Side-chain substitutions in a minibinder against a DNA repair methyltransferase

The binder covered one face of a helix in a methylated-DNA--[protein]-cysteine S-methyltransferase from Betaproteobacteria, together with the flanking loops and a short stretch of strand. This surface mixed hydrophobic side chains and prolines with polar and acidic groups. The structures and effects that follow are a model's predictions, plausible but never checked by experiment.

The target sequence was: MQAFQARLRAPFGMVGIAADEKFVTGIRYLAPDATPLPPPKNTLAYLACVQIQAYLEDGSYVFDLPLKLAGTHHRVQVWQAMQRIPAGSTLTYGELARDIGSSPRAVGGACGANPLPLIVPCHRVVAAGGDIGGFMGRRAEGFERSIKRWLLEHEGAR

The starting binder, 63 residues in three helices, was: MKEKLRKLIAKFHRRFEKGEKIYTDEDEKELKRLFKAIGEENGNPEQSLEKFLNLIELLEALQ

Predicted structure:
């Protein structure tokens, strides 16, 4: 587990932020009872918290942060494709898979392995037929799916 | 207010890219003012942003 530089309270719970001098290296959704942790002053973690809070106030806010996306070639392809989905829009797993020459199942696996959720918008990838699908490796209704629903509603993406 | 906030964040980002100090004390005061004002306009005076920013001030005072 990465050491968090910050833990920021959000309406759906808590967001943990890991960053070094040059890159945001990890984002994790945490339970609402996690302890807040302010970012160190004058750091990338502080800038990330400011941008996340701007997003929480405005679902159309576009993140502009240096990210470290470490993974297999395929996983990085999927995460980069997600970054091209604007707020208020979604793609299905099948649509994204077609875009990069992959399969819906492989896309779903990469979505669950996203090291930087929220900023790399895996919540914008949904199941066909109006179902939001799973989130962060969970398909059953629960904490993770409620976060995905909140984010999509916040962005105006039905 | 949202436009003023976006401009201020863009200034912080440009300074970060140049390896400069991201913000001054005056910039931080303005950031806090803008988030507080936006929260009040949205009808969310108990928004976690204000609590988060107040927490940052408390930690500064302890140093």
């Amino acid at each position: 587990m990465q050491a968090f530089q910050a833990r920021l309270r959000a309406p759906f719970g808590m967001v943990g932020i890991a960053a070094d001098e040059k890159f945001v290296t990890g984002i994790r959704y945490l339970a609402p009872d996690a302890t807040p942790l302010p970012p160190p002053k004058n750091t990338l973690a502080y800038l990330a918290c400011v941008q996340i809070q701007a997003y929480l106030e405005d679902g159309s806010y576009v993140f502009d942060l240096p990210l470290k996306l470490a993974g297999t070639h395929h996983r990085v392809q999927v995460w980069q494709a997600m970054q091209r989905i604007p707020a208020g829009s979604t793609l299905t797993y099948g649509e994204l898979a077609r875009d990069i020459g992959s399969s819906p199942r492989a896309v779903g696996g990469a979505c669950g392995a996203n090291p930087l959720p929220l900023i790399v918008p895996c919540h914008r990838v949904v199941a066909a037929g109006g179902d939001i699908g799973g989130f962060m490796g969970r398909r059953a209704e629960g904490f993770e799916r409620s976060i995905k629903r909140w984010l999509l509603e916040h962005e105006g993406a039905r | 207010m949202k436009e003023k906030l976006r401009k201020l964040i863009a200034k912080f980002h440009r300074r970060f890219e140049k390896g400069e100090k991201i913000y001054t004390d005056e910039d931080e005061k303005e950031l806090k003012r803008l988030f507080k004002a936006i929260g009040e306009e949205n009808g969310n005076p108990e928004q976690s942003l204000e609590k988060f920013l107040n927490l940052i001030e408390l930690l500064e005072a302890l140093q």

Each mutant was made from the running best, initially this starting binder, and compared with it.

The first mutant changed leucine 5 to tyrosine and glutamate 28 to tryptophan. Leu5, in helix 1, had rested against target Ala54, and Glu28, in helix 2, had hydrogen-bonded to target Tyr46. The pair was predicted to weaken binding greatly. No reliable placement of the binder emerged. Either bulky ring may have been hard to accommodate, but their effects could not be separated.

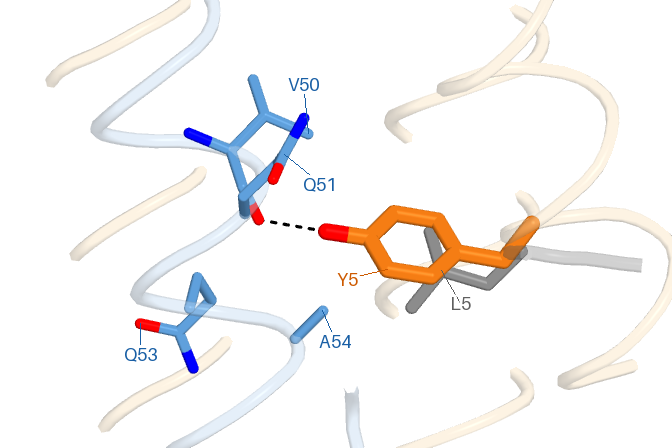
Leucine 5 to tyrosine near target Val50, Gln51, Gln53 and Ala54, with the old side chain gray, the new one orange and target residues blue. The close-ups each come from a single predicted structure, whose polar contacts are dashed; the text counts only contacts that most of the models share.

Next came phenylalanine 35 to tyrosine, in helix 2, where the ring had lain against target Val50, Gln53, Ala54 and Glu57. A large weakening of binding was predicted. The tyrosine still touched Gln53 and Glu57 and hydrogen-bonded to the backbone of Val50 and Ala54. Those helical backbone groups already had partners, so the new bonds probably repaid little of the cost of burying a hydroxyl.

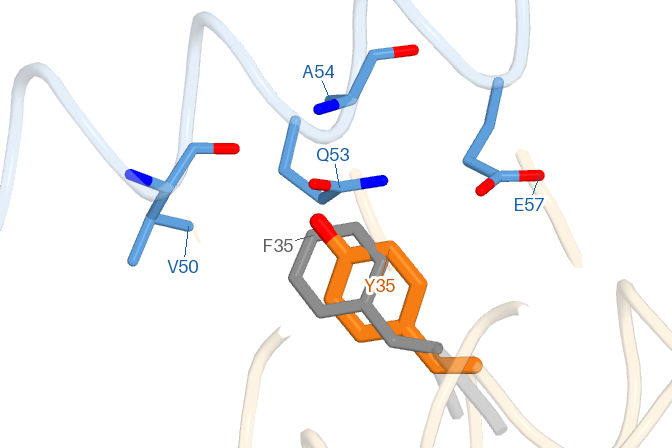
Phenylalanine 35 to tyrosine, with target Val50, Gln53, Ala54 and Glu57.

Histidine 13 to threonine replaced a helix 1 residue that touched target Leu47 and Asp64 and hydrogen-bonded to the Asp64 backbone. This was predicted to strengthen binding, and the mutant became the running best. Threonine kept contact with both residues but made its hydrogen bond to target Gln51. Its compact mix of methyl and hydroxyl seemed to suit this partly polar site, even though binder Glu17 now lay near the like-charged Asp64.

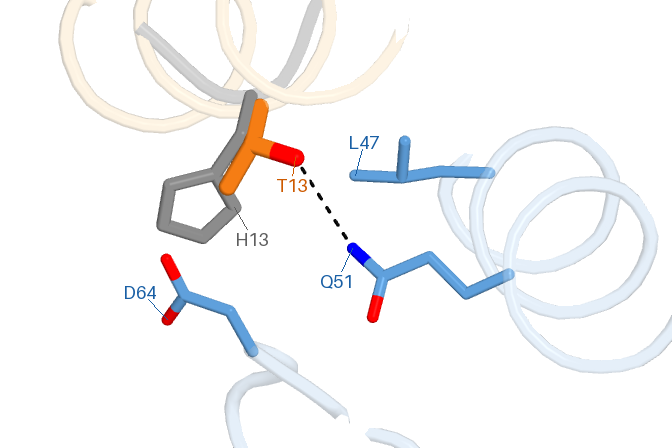
Histidine 13 to threonine, with target Leu47, Gln51 and Asp64.

Glutamine 63 to asparagine shortened the binder's C-terminal residue, which had no lasting hold on the target. Predicted binding stayed about the same. Asparagine found no partner either, and binder Leu59 lost contact with target Pro38 at no evident cost.

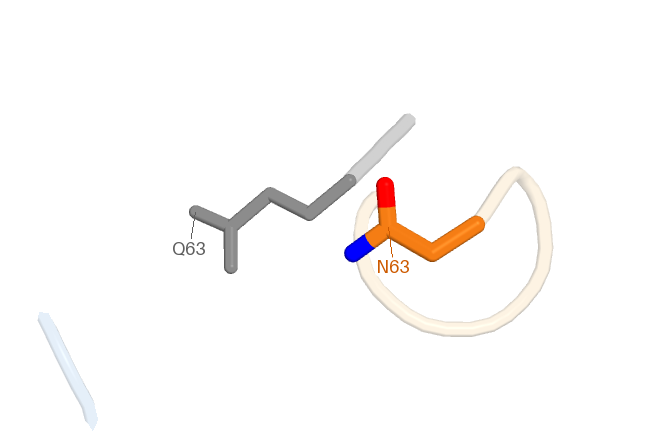
Glutamine 63 to asparagine, with the old binder overlaid on the new pose and no target residue near enough to draw.

Tyrosine 23 to serine altered the loop after helix 1. The tyrosine had touched target Asn42 and Tyr46 and hydrogen-bonded to that asparagine's backbone. The substitution was predicted to leave binding essentially unchanged and was not kept. Serine only grazed Tyr46, but binder Ile22 reached that ring and binder Glu28 formed a salt bridge with target Lys41, perhaps compensating.

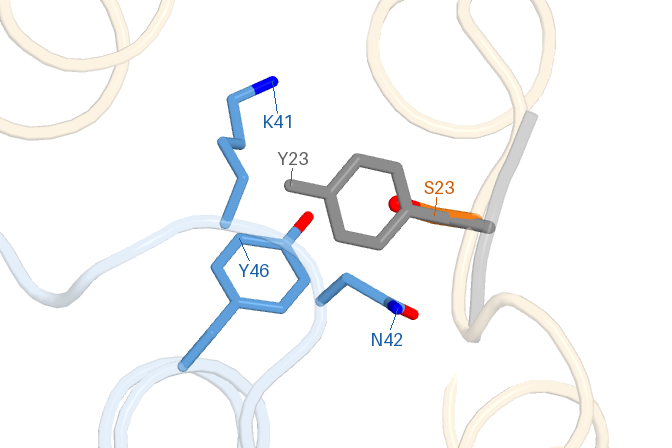
Tyrosine 23 to serine, with target Lys41, Asn42 and Tyr46.

Phenylalanine 52 to leucine, in helix 3, replaced a ring that touched target Arg7, Leu8, Cys49 and the loop from Pro36 to Pro39. Little change in binding was predicted. Leucine made no persistent contact, and binder Leu55 left target Pro38. The contacts did not explain why these losses were tolerated.

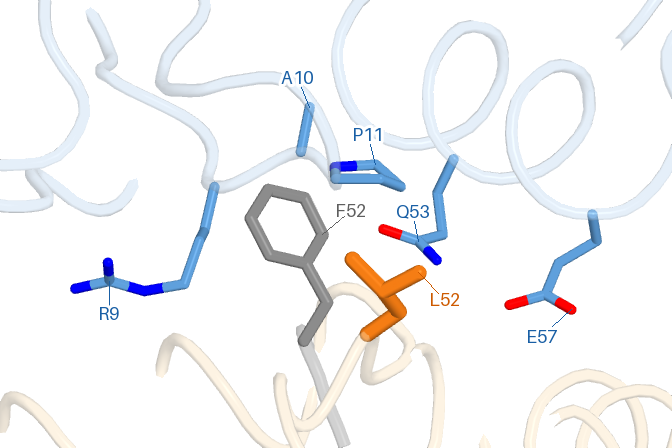
Leucine in place of phenylalanine 52, with the old binder overlaid on the new pose and target Arg9, Ala10, Pro11, Gln53 and Glu57.

Glutamine 47 to arginine was combined with isoleucine 56 to glycine. Gln47, in the loop before helix 3, had brushed target Arg9 and Gln53, while Ile56, within that helix, had touched target Lys41 and Tyr46. Together they were predicted to strengthen binding, and both joined Thr13 in the running best. Arginine lay against target Pro11, glycine only skimmed target Pro38, and binder Leu59 lost contact with Pro38. The long arginine may have added useful packing, or removing isoleucine may have eased crowding; neither was tested alone.

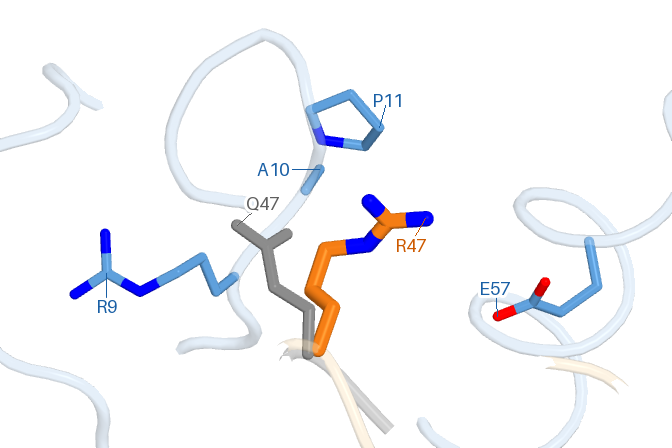
Glutamine 47 to arginine, with target Arg9, Ala10, Pro11 and Glu57.

On this background, tyrosine 23 to serine was paired with glutamine 63 to asparagine. Tyr23 still engaged target Asn42 and Tyr46, and Gln63 remained free. The combination was predicted to weaken binding. Serine hydrogen-bonded to Tyr46 and asparagine to target Lys41, but the binder moved, its Asn42 losing a hydrogen bond to target Glu57 and its Leu49 leaving target Val50 and Gln53. The new bonds apparently did not offset these losses.

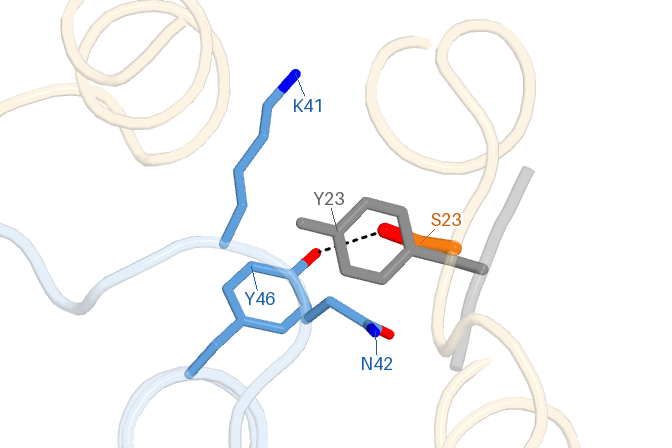
Tyrosine 23 to serine, with target Lys41, Asn42 and Tyr46.

Lysine 51 to isoleucine changed a helix 3 residue with no regular target partner. Weaker binding was predicted. Isoleucine touched target Gln53 and Glu57, and new salt bridges appeared elsewhere, but binder Leu49 lost target Val50 and Gln53, and binder Phe52 lost target Arg7. The new hydrophobic group may have drawn helix 3 out of a better arrangement.

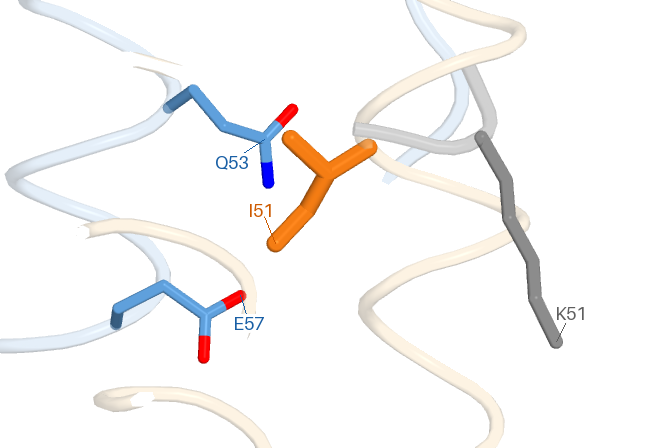
Lysine 51 to isoleucine, with the old binder overlaid on the new pose and target Gln53 and Glu57.

Leucine 58 to isoleucine, in helix 3, came with glutamine 63 to asparagine. Neither original residue consistently touched the target. The prediction was for much the same binding. Both replacements stayed clear of the target, although binder Phe52 gained contact with target Cys49.

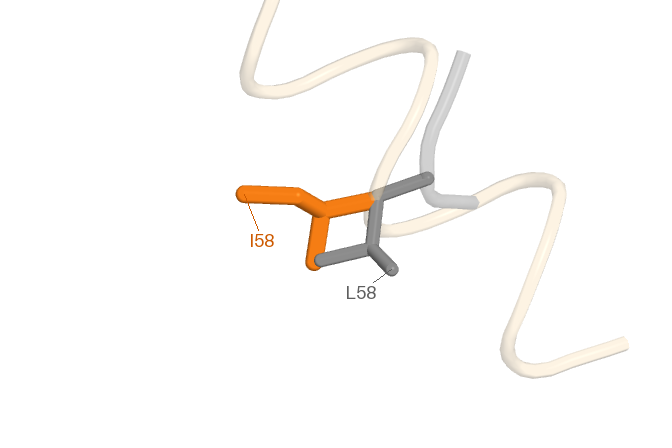
Leucine 58 to isoleucine, with no target residue near enough to draw.

Leucine 5 to lysine put a charge where the leucine, in the running best, only grazed target Ala54. It was predicted to weaken binding sharply. Lysine formed a salt bridge with target Glu57, while binder Asn42 lost its hydrogen bonds to that glutamate and binder Leu49 left target Val50. Lysine may have competed for Glu57, or leucine may have been needed to support the binder's own helices, which would also fit the earlier mutant containing Tyr5.

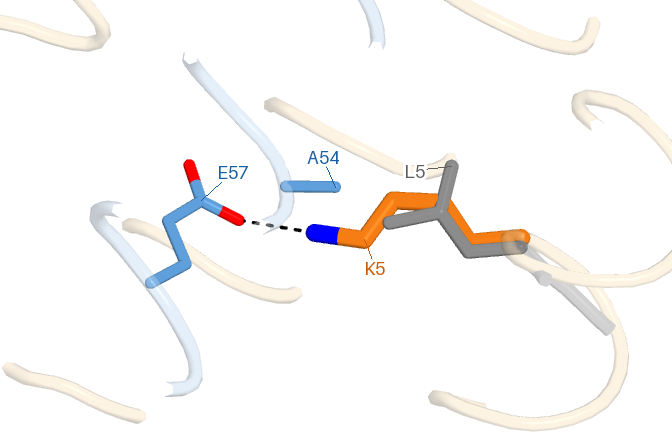
Leucine 5 to lysine, with target Ala54 and Glu57.

Leucine 53 to glutamate replaced a helix 3 side chain lying against target Pro39 and Tyr46. Binding was predicted to weaken. Glutamate found no stable partner, and the binder settled differently, losing the Leu49 contacts with target Val50 and Gln53. A carboxylate was probably a poor match for these two rings.

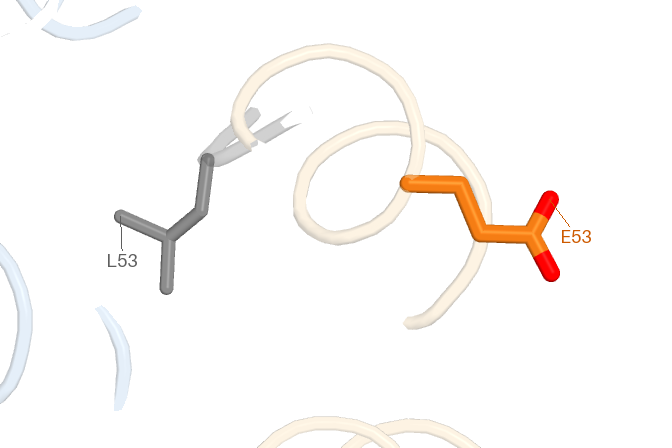
Leucine 53 to glutamate, with the old binder overlaid on the new pose and no target residue near enough to draw.

Asparagine 42 to serine accompanied lysine 51 to isoleucine. Binder Asn42, in helix 2, had hydrogen-bonded to the side chain and backbone of target Glu57, whereas Lys51 had no fixed partner. This mutant was predicted to weaken binding. Serine no longer reached the target, isoleucine touched target Gln53, and the repositioned binder again lost its Leu49 contacts. Since Ile51 alone had been unfavorable, the serine's share was unclear.

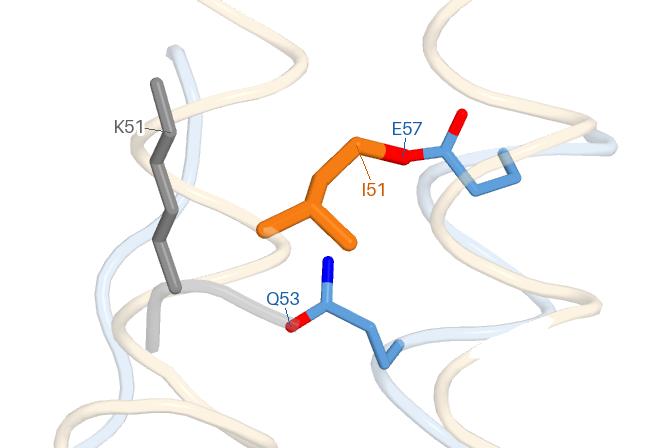
Lysine 51 to isoleucine, with the old binder overlaid on the new pose and target Gln53 and Glu57.

Tyrosine 23 to serine was then tried alone, again removing the ring beside target Asn42 and Tyr46. This time it was predicted to weaken binding. Serine scarcely met Tyr46, and as the binder moved, its Phe35 and Leu49 left target Val50 and its Ile38 left target Glu57. The same substitution had been tolerated before Arg47 and Gly56 arrived. Possibly Tyr23 mattered more once Ile56 no longer shared the packing around Tyr46.

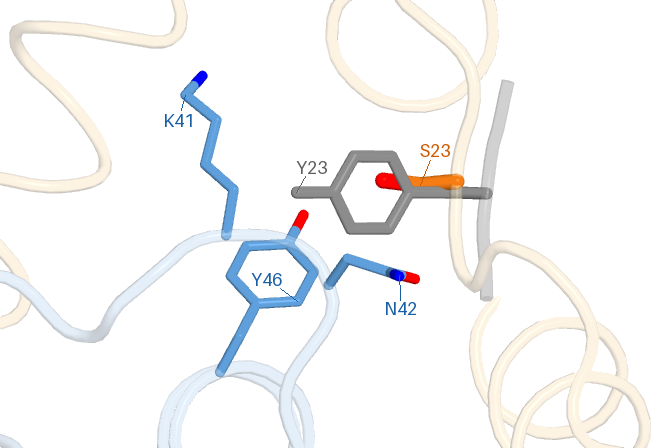
Tyrosine 23 to serine, with target Lys41, Asn42 and Tyr46.

Leucine 53 to glycine was combined with glutamate 60 to arginine, both in helix 3. Leu53 had touched target Pro39 and Tyr46, and Glu60 target Lys41. The model predicted weaker binding. In an altered binding position, glycine merely brushed target Arg9, arginine had no lasting partner, and the Leu49 contacts disappeared. Lost leucine packing would fit the Glu53 result, but a positive charge near Lys41 could also have contributed.

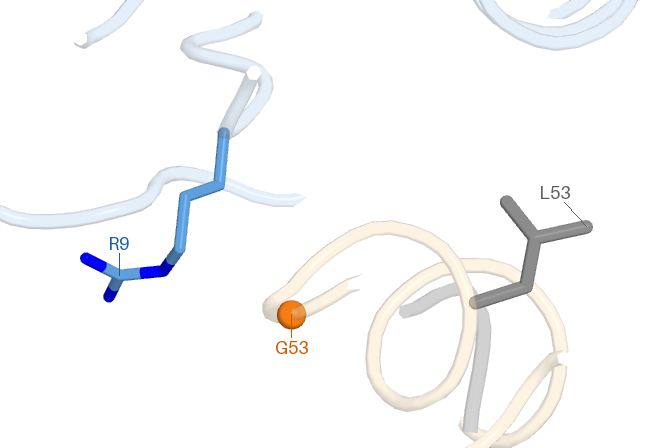
Leucine 53 to glycine, with the old binder overlaid on the new pose and target Arg9.

Isoleucine 9 to valine and leucine 55 to alanine trimmed two hydrophobic residues. Ile9, in helix 1, had touched target Val50, Gln51 and Tyr61, and Leu55, in helix 3, target Pro38. The two were predicted to weaken binding. Valine kept Val50 and Gln51 but fell short of Tyr61, and alanine made only a glancing contact with target Pro36. Either loss of packing could have been responsible.

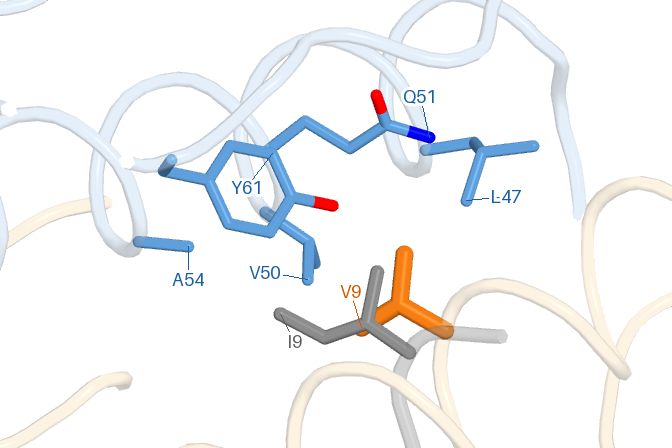
Isoleucine 9 to valine, with target Leu47, Val50, Gln51, Ala54 and Tyr61.

Glutamine 63 to asparagine returned on its own, with the glutamine still unengaged. No real difference in binding was predicted. Asparagine also stayed free, suggesting that serine had caused the decline when Ser23 and Asn63 were combined.

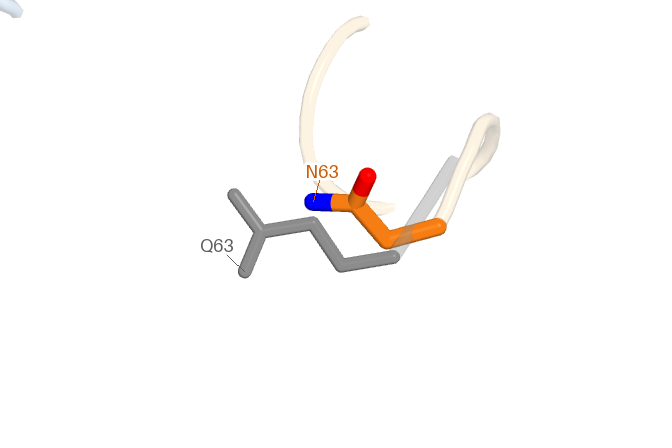
Glutamine 63 to asparagine, with no target residue near enough to draw.

Leucine 58 to isoleucine was also tested singly, at a position that stood off the target. Predicted binding held level. Isoleucine made no regular contact, and although binder Leu59 regained target Pro38, the substitution was not kept.

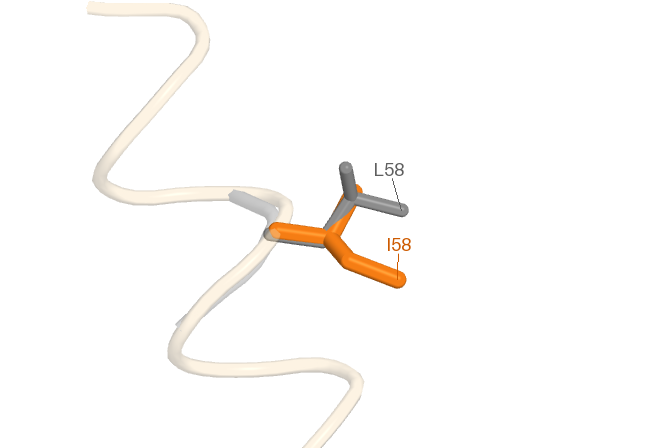
Leucine 58 to isoleucine, with no target residue near enough to draw.

Isoleucine 9 to alanine cut back the side chain that spanned target Val50, Gln51 and Tyr61. It was predicted to weaken binding. Alanine retained only Gln51, while binder Arg6 lost its hydrogen bond to target Ser60 and binder Thr13 left target Leu47. Consistent with the Val9 mutant, this site appeared to need isoleucine's bulk.

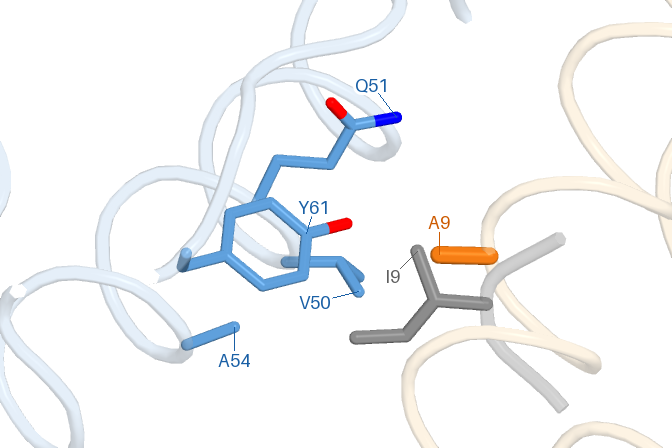
Isoleucine 9 to alanine, with target Val50, Gln51, Ala54 and Tyr61.

The best design overall carried histidine 13 to threonine, glutamine 47 to arginine and isoleucine 56 to glycine. It had a confidently modelled interface and was predicted to bind far more strongly than the starting binder.

Its sequence was: MKEKLRKLIAKFTRRFEKGEKIYTDEDEKELKRLFKAIGEENGNPERSLEKFLNLGELLEALQ

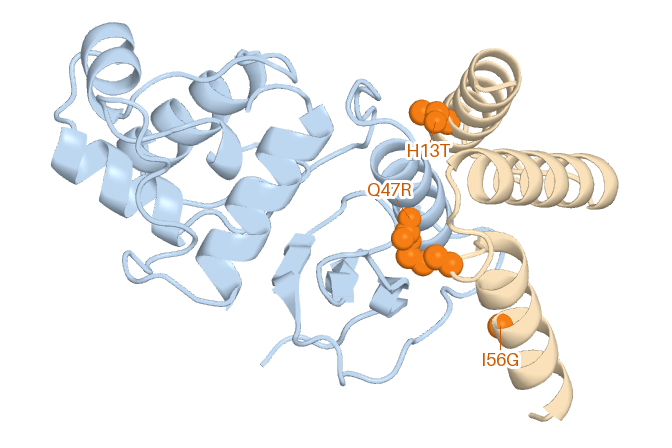
The whole complex, with the target pale blue, the binder pale orange and side chains that differ from the start as orange spheres.

The predictions favored hydrophobic cover for the target helix around Val50, supplied by binder Ile9, Leu31, Phe35 and Leu49, with Leu53 against target Pro39 and Tyr46. Around this center they favored threonine at binder position 13, reaching target Gln51, and Arg47 together with Gly56, a background in which Tyr23 was best retained. Binder Asn42 bonded to target Glu57, Arg6 paired with target Asp58, and Phe16 covered target Leu44, Leu47 and Pro66, though none was tested alone. Conservative substitutions at binder positions 58 and 63 made little difference.

The predictions disfavored a hydroxyl on the binder's ring at position 35, a charge at 5 or 53, a smaller side chain at 9, and isoleucine at 51. New hydrogen bonds and salt bridges were generally not worth a disturbance of the packing around target Val50.